Interviewer: The target is a universal stress protein from an Actinomycetes bacterium, possibly just one domain of it: MTTTLETGKRGTVSEIIVGIDGSKSSIEAASWAYAEAALRGSDLRLLCVFQSPAVWLGMGEALGSVSSATVSGEELTNYATETIESVLATITQKLNVNVIKDAQQGHPGDVLVNRSRDADLLVLGSKGHSDVGSILVGSVVMHCVHHASCPVVVIPHHKK

The starting binder is a nanobody, numbered sequentially along its chain: QVQLVESGGGLVQAGGSLRLSCAASGLPIPPLLMGWFRQAPGKEREFVAAIFRDGKALYADSVKGRFTISRDNSKNTQYLQMNSLKPEDTAVYYCAASLSFMGLGPSDFQYWGQGTQVTVSS

This is the structural model for those sequences.
């Protein structure tokens, strides 16, 4: 018997990451990724990236942009996790998929690209809720397509 | 179709008070995040205040202690009480909302009102 600990380390391998921002586009992407993870026998990481307080307020350094972080980093993470849970709730199909809810602080494009180094697949909707309505493909998607370290799947927005 | 409608703007003397309201319609659930931005002529739109669905509020340093944001989830309405107004508070105030939380910049909000003018005379 070769108890190769490497075979027991599937947790460091086969993982699909889907970027989540709560938009209809990210909901469609999450549904696709969930089914794909089931087909591959992969874990599915629902990754929501939220920005730091300093970035939110522009860092106007001259000037006092951030009043007070009366909201802790843990609370901010919980709000982002609430976004993930609302997306997960839209997936009614019950498949045998290990789902990881992951809320990270940072710039969405940078965090997604960085995490793509440890993923087999990065799944994104064609645009997020911060994109201008007439844009066919969002800025985060374009950044990831150019810079990700794994294949990127972009789920197109369906009009119907 | 989602609509945000502001009301309560106007002209007020320095030291005075105004209360802005913003009603959201067409949303399936109360927004996770609601907020106010303002834009003075020739300047970029700046963050004023935001409030999460659970009532937790954040304020720009320039308004902390003078402005209070609140919300009524049963009416999908938020309010900005502005006290001790200064000429520097003169701007168009925009209501904003999002179903998710990504940050407090203008690009982090999905829905916007058309704005209401607040003018503070000296």
């Amino acid at each position: 018997m070769t108890t190769t600990l490497e075979t027991g380390k599937r947790g460091t391998v086969s993982e699909i990451i889907v970027g989540i921002d709560g938009s209809k586009s990210s909901i469609e992407a999450a549904s696709w990724a969930y089914a794909e993870a089931a087909l591959r026998g992969s874990d599915l990481r629902l990754l929501c990236v939220f920005q730091s307080p300093a970035v939110w307020l522009g860092m106007g350094e001259a000037l006092g942009s951030v009043s007070s972080a009366t909201v802790s980093g843990e609370e901010l993470t919980n709000y982002a996790t609430e976004t993930i849970e609302s997306v997960l709730a839209t997936i009614t199909q019950k498949l045998n998929v290990n789902v990881i809810k992951d809320a990270q602080q940072g710039h969405p494009g940078d965090v997604l690209v960085n995490r793509s180094r440890d993923a087999d697949l990065l799944v994104l909707g064609s645009k997020g809720h911060s994109d201008v309505g007439s844009i066919l493909v969002g800025s985060v998607v374009m950044h990831c397509v150019h810079h990700a370290s794994c294949p990127v799947v972009v789920i197109p927005h369906h009009k119907k | 179709q989602v609509q945000l409608v502001e009301s309560g703007g106007g002209l007020v003397q320095a030291g005075g008070s105004l209360r802005l309201s913003c009603a959201a319609s067409g949303l399936p659930i109360p927004p996770l995040l609601m907020g106010w931005f303002r834009q003075a002529p020739g300047k970029e739109r700046e963050f004023v205040a935001a409030i999460f669905r659970d009532g937790k509020a954040l304020y720009a340093d320039s308004v902390k202690g003078r402005f209070t944001i609140s919300r009524d989830n049963s009416k999908n309405t938020q309010y900005l009480q502005m006290n001790s107004l200064k000429p520097e508070d003169t701007a168009v105030y925009y209501c904003a909302a999002s179903l998710s939380f990504m940050g407090l910049g203008p690009s982090d909000f999905q829905y916007w009102g058309q704005g209401t003018q607040v003018t503070v005379s000296s």

Where does it sit?

Designer: On a surface of helices and loops that includes target Y79, E82 and H129. Every structure and binding outcome here is computed, not measured.

Interviewer: The opening round is S100G in CDR3. Gain, loss or wash?

Designer: A predicted gain, so it becomes the baseline. Serine hydrogen-bonded to target H129 and the D21 backbone, while glycine only grazes T83. Elsewhere, binder K56 gains contact with target Y79, and binder Y111 with target K24. Glycine's flexibility may let the loop settle better.

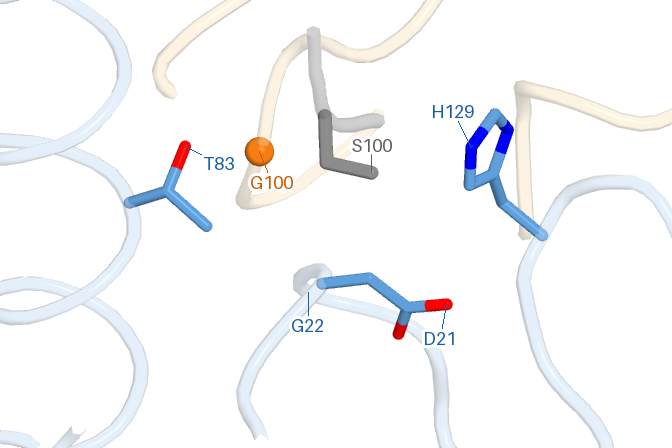
S100G near target D21, T83 and H129, with the old side chain gray, the new orange and target residues blue. Each close-up shows one of several predicted models, with close polar atoms joined by dashes; the description keeps to bonds found in a majority of the models.

Interviewer: Is L99P, next door, tighter or looser?

Designer: Tighter in the prediction, and it carries forward. The backbone hydrogen bond moves from target S86 to T83, and proline rests against G22. In CDR1, P28 and I29 reach target I27. Proline's rigidity may hold a favorable loop shape.

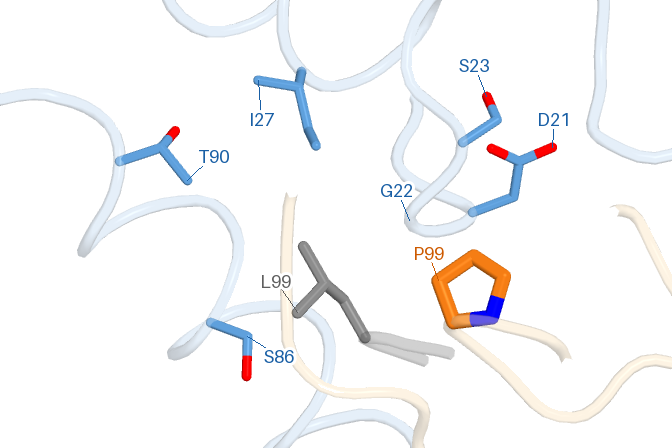
L99P with target G22, I27 and S86.

Interviewer: Does D54I in CDR2 improve affinity?

Designer: No, predicted affinity drops sharply. Aspartate both touched and hydrogen-bonded to target Y79. Isoleucine's side chain cannot make that bond, and the complex has no reliable placement to interpret.

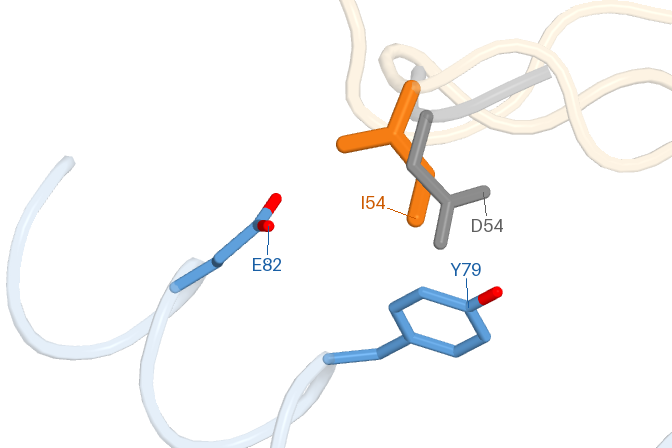
D54I beside target Y79 and E82.

Interviewer: Would D54S disrupt binding?

Designer: Yes, severely, in the model. Serine only brushes target Y79. Being polar is apparently insufficient, and the site probably needs aspartate's reach or charge. D54 stays.

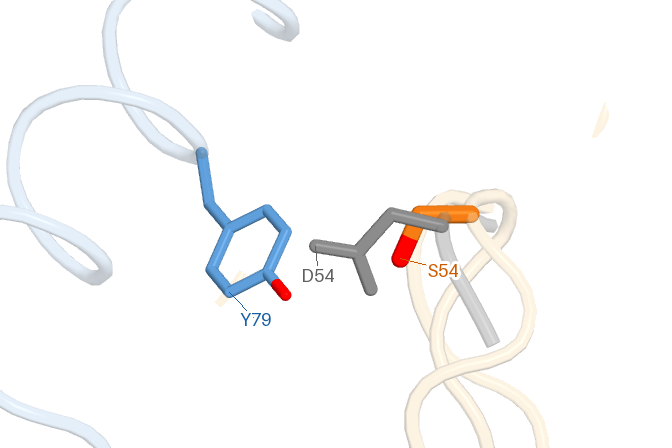
D54S beside target Y79.

Interviewer: Y111F in CDR3: gain, loss or wash?

Designer: A predicted loss. Tyrosine lightly touched target K24, and without the hydroxyl no lasting contact remains. Binder I29 also leaves target G22, so the effect may be partly indirect.

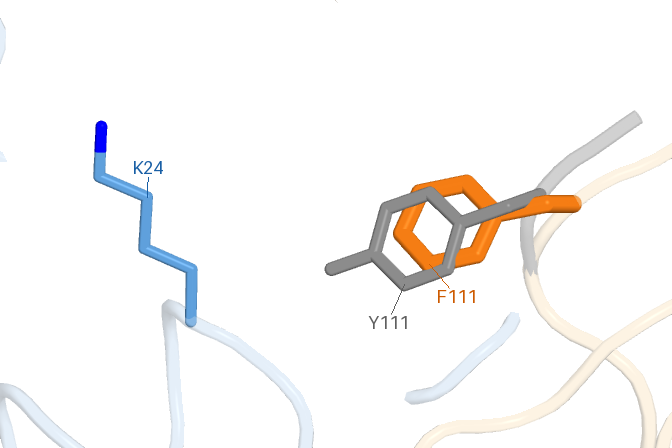
Y111F near target K24.

Interviewer: Are D54P and K56I together, both in CDR2, tighter or looser?

Designer: Much looser, as computed, with no trustworthy pose. Lysine had a salt bridge to target E75 and a hydrogen bond to the T70 backbone, neither possible for isoleucine's side chain. But D54 is replaced too, which was already costly, so lysine's share is unknown.

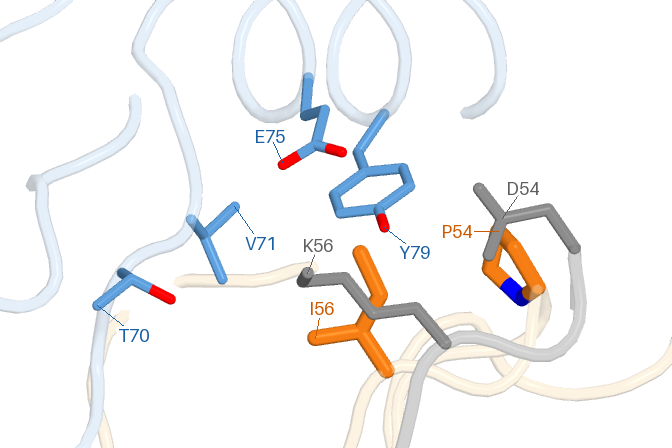
D54P and K56I with target T70, V71, E75 and Y79.

Interviewer: Does S107E with Q110H, in CDR3, improve affinity?

Designer: No, modelled affinity falls. Position 107 trades faint contact with target H129 and S130 for faint contact with M59. Position 110 keeps target S23 but loses H129, which binder M102 and D108 also release. That retreat may be the cost, though neither substitution can be singled out.

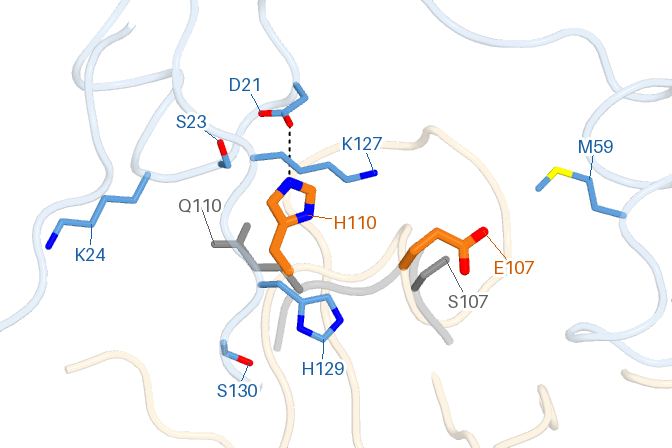
S107E and Q110H near target S23, M59, H129 and S130.

Interviewer: Would I29L in CDR1 disrupt binding?

Designer: Yes, the predicted loss is large. Isoleucine nestled against target G22, I27 and S86, whereas leucine meets A89 instead. Binder P28 loses target I27 too. The two side chains are equal in size, so branching probably matters.

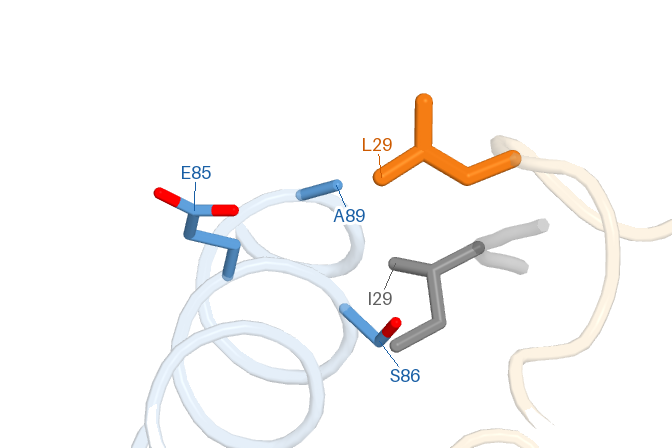
I29L near target S86 and A89, with the old binder laid onto the new pose.

Interviewer: L58F in CDR2: gain, loss or wash?

Designer: A computed loss. Leucine lay against target V71, and phenylalanine adds A69 and T70. However, framework D61 loses its hydrogen bond to target S67. The larger ring may crowd this loop.

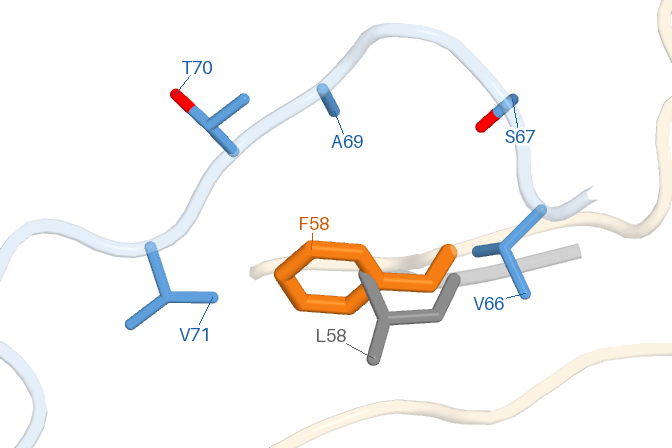
L58F with target S67, A69, T70 and V71.

Interviewer: Is L104A in CDR3 tighter or looser?

Designer: Far looser, by prediction. Leucine only skimmed target W56 and V66, yet with alanine, which grazes Q51, the nanobody shifts. Binder M102 and D108 lose target H129. Leucine's bulk may help position the loop.

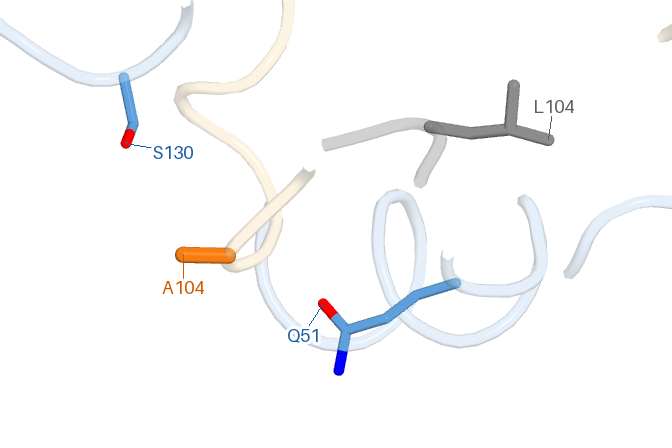
L104A near target Q51 and S130, with the old binder superimposed on the new pose.

Interviewer: Does I29Y with S107R improve affinity?

Designer: No, expected affinity declines. Tyrosine hydrogen-bonds to the target G22 backbone and touches S86 and T90, but gives up I27. Arginine, like serine, hardly reaches target H129 and S130. Losing I27 echoes I29L, although the pairing leaves the cause open.

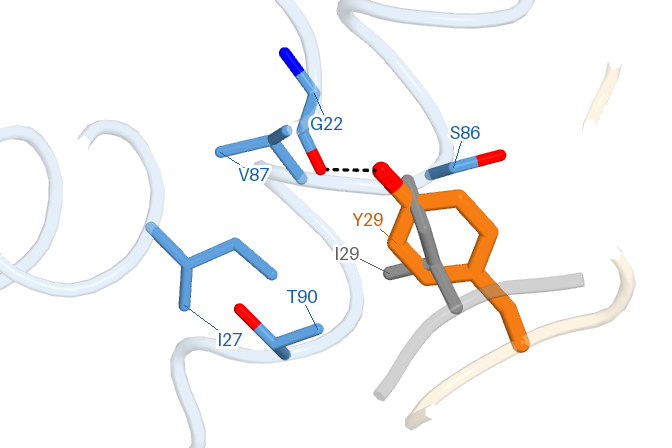
I29Y with target G22, I27, S86 and T90.

Interviewer: Would F52L in CDR2 with F101P in CDR3 disrupt binding?

Designer: No, predicted binding improves, making this the baseline. Leucine keeps phenylalanine's contact with target Y79. F101 leaned on target W56 and L76, whereas proline sits against Y79 and A80 and makes a backbone hydrogen bond to W56. Framework D61 and K64 gain hydrogen bonds to target S68. Smaller side chains may allow a closer fit, but I can't divide the credit.

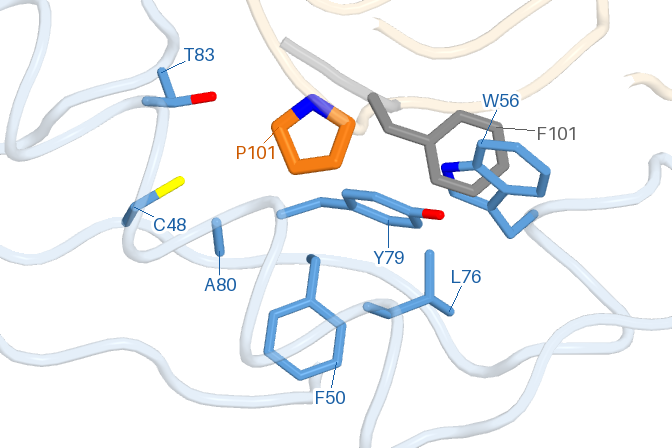
F101P among target W56, L76, Y79 and A80.

Interviewer: L104I: gain, loss or wash?

Designer: A predicted wash, so leucine stays. In this baseline, L104 presses against target W56 and L57, with a backbone-to-backbone hydrogen bond to W56. Isoleucine preserves all of that. Given the alanine result, hydrophobic bulk seems more important here than branching.

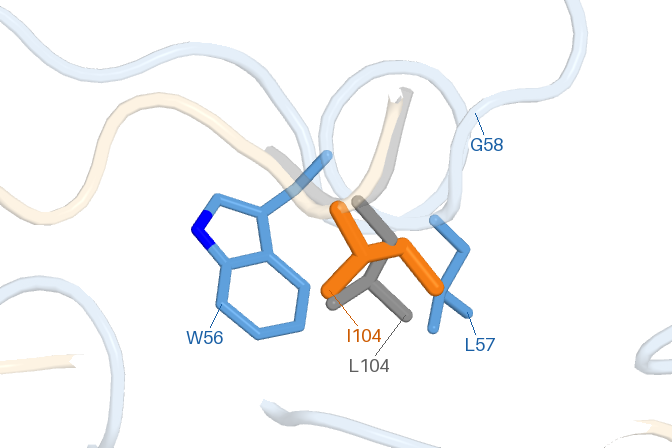
L104I beside target W56 and L57.

Interviewer: Is M102L with Q110D, in CDR3, tighter or looser?

Designer: Looser in the model. Methionine lay against target D21 and H129, and glutamine against S23 and H129. Both replacements make only glancing contacts, neither with H129. They may be too short, though their effects aren't separated.

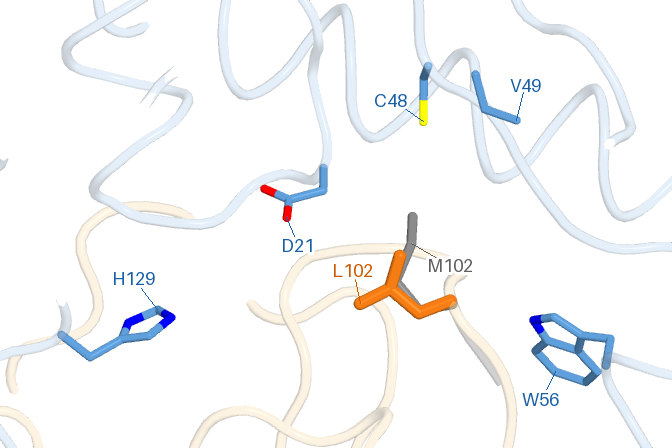
M102L near target D21, W56 and H129.

Interviewer: Does L58G improve affinity?

Designer: No, computed affinity plunges. Leucine now rests on target W56. Glycine merely brushes S65 and V66, and the nanobody docks differently. Since phenylalanine also lost, a medium-sized hydrophobic side chain seems to fit best.

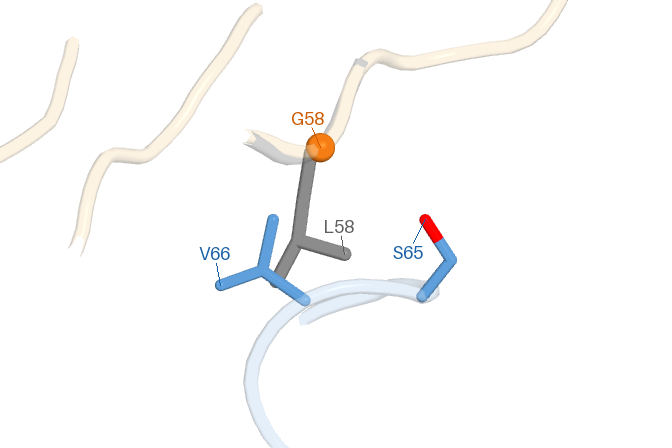
L58G near target S65 and V66, with the old binder laid onto the new pose.

Interviewer: Would Q110H alone disrupt binding?

Designer: Yes, it weakens predicted binding. Histidine keeps target H129 and adds a hydrogen bond to its backbone, but loses S23. Farther away, binder D61 loses its bonds to target S68. One new bond apparently doesn't compensate.

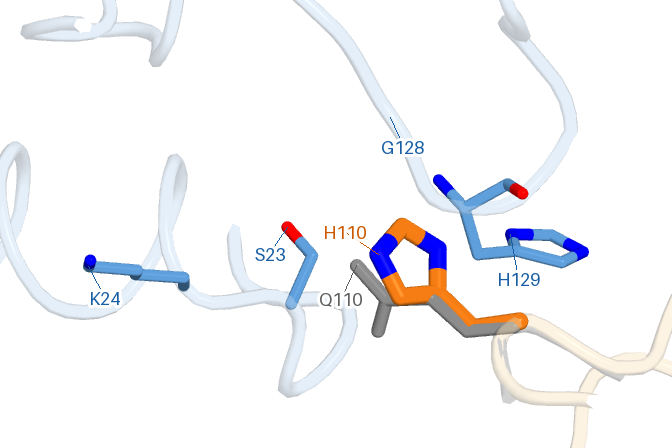
Q110H with target S23 and H129.

Interviewer: D108T in CDR3: gain, loss or wash?

Designer: A large predicted loss. Aspartate only grazed target H129, and threonine makes no stable contact. The pose shifts, and binder K56 loses contact with target V71 and E75. So faint an original contact doesn't explain this, but aspartate might support the loop's shape.

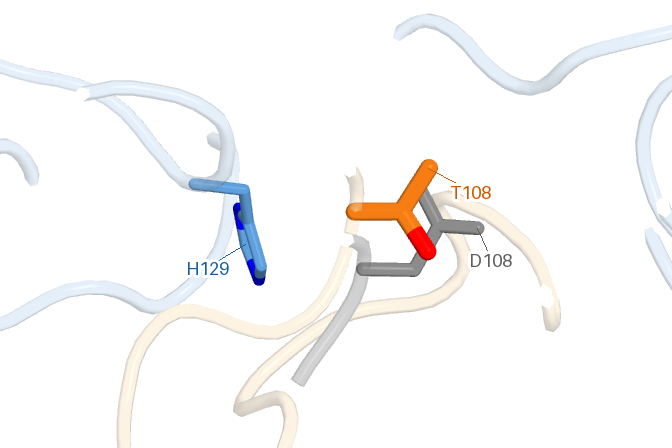
D108T near target H129.

Interviewer: Which design comes out best overall?

Designer: The one carrying S100G, L99P, F52L and F101P. It is predicted to bind far better than the start, with a confidently modelled interface: QVQLVESGGGLVQAGGSLRLSCAASGLPIPPLLMGWFRQAPGKEREFVAAILRDGKALYADSVKGRFTISRDNSKNTQYLQMNSLKPEDTAVYYCAASPGPMGLGPSDFQYWGQGTQVTVSS

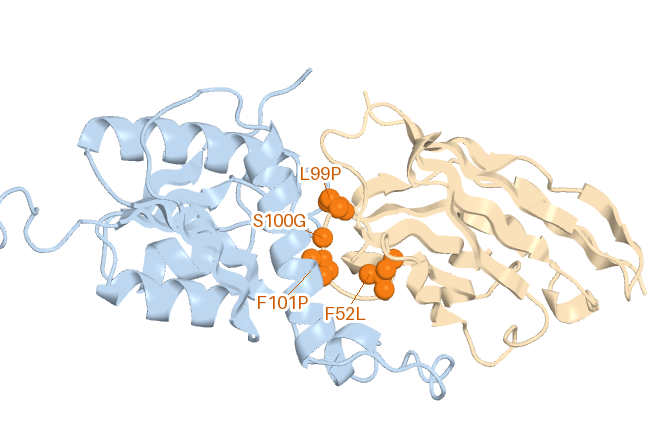
The final complex, with the target pale blue, the binder pale orange and side chains that differ from the start as orange spheres.

Interviewer: What does this target want from a binder?

Designer: The predictions favor a compact proline-glycine-proline stretch at binder positions 99 to 101, meeting target G22, T83, W56, Y79 and A80. Around target Y79, they favor the hydrogen bond from binder D54, with hydrophobic L32 and L52 alongside. Binder R53 and K56 form salt bridges with target E82 and E75, while framework D61 and K64 hydrogen-bond to the target's serine-rich loop, though none of those four is tested alone.

The hydrophobic positions need particular shapes: isoleucine at binder 29 for target I27, and leucine at 58 and leucine or isoleucine at 104 for target W56. The long side chains of binder M102 and Q110 suit the area around target H129.

The models argue against replacing D54, stripping bulk from 58 or 104, or adding an aromatic ring at 58. They also favor keeping binder D108 and Y111, even though both make little contact with the target.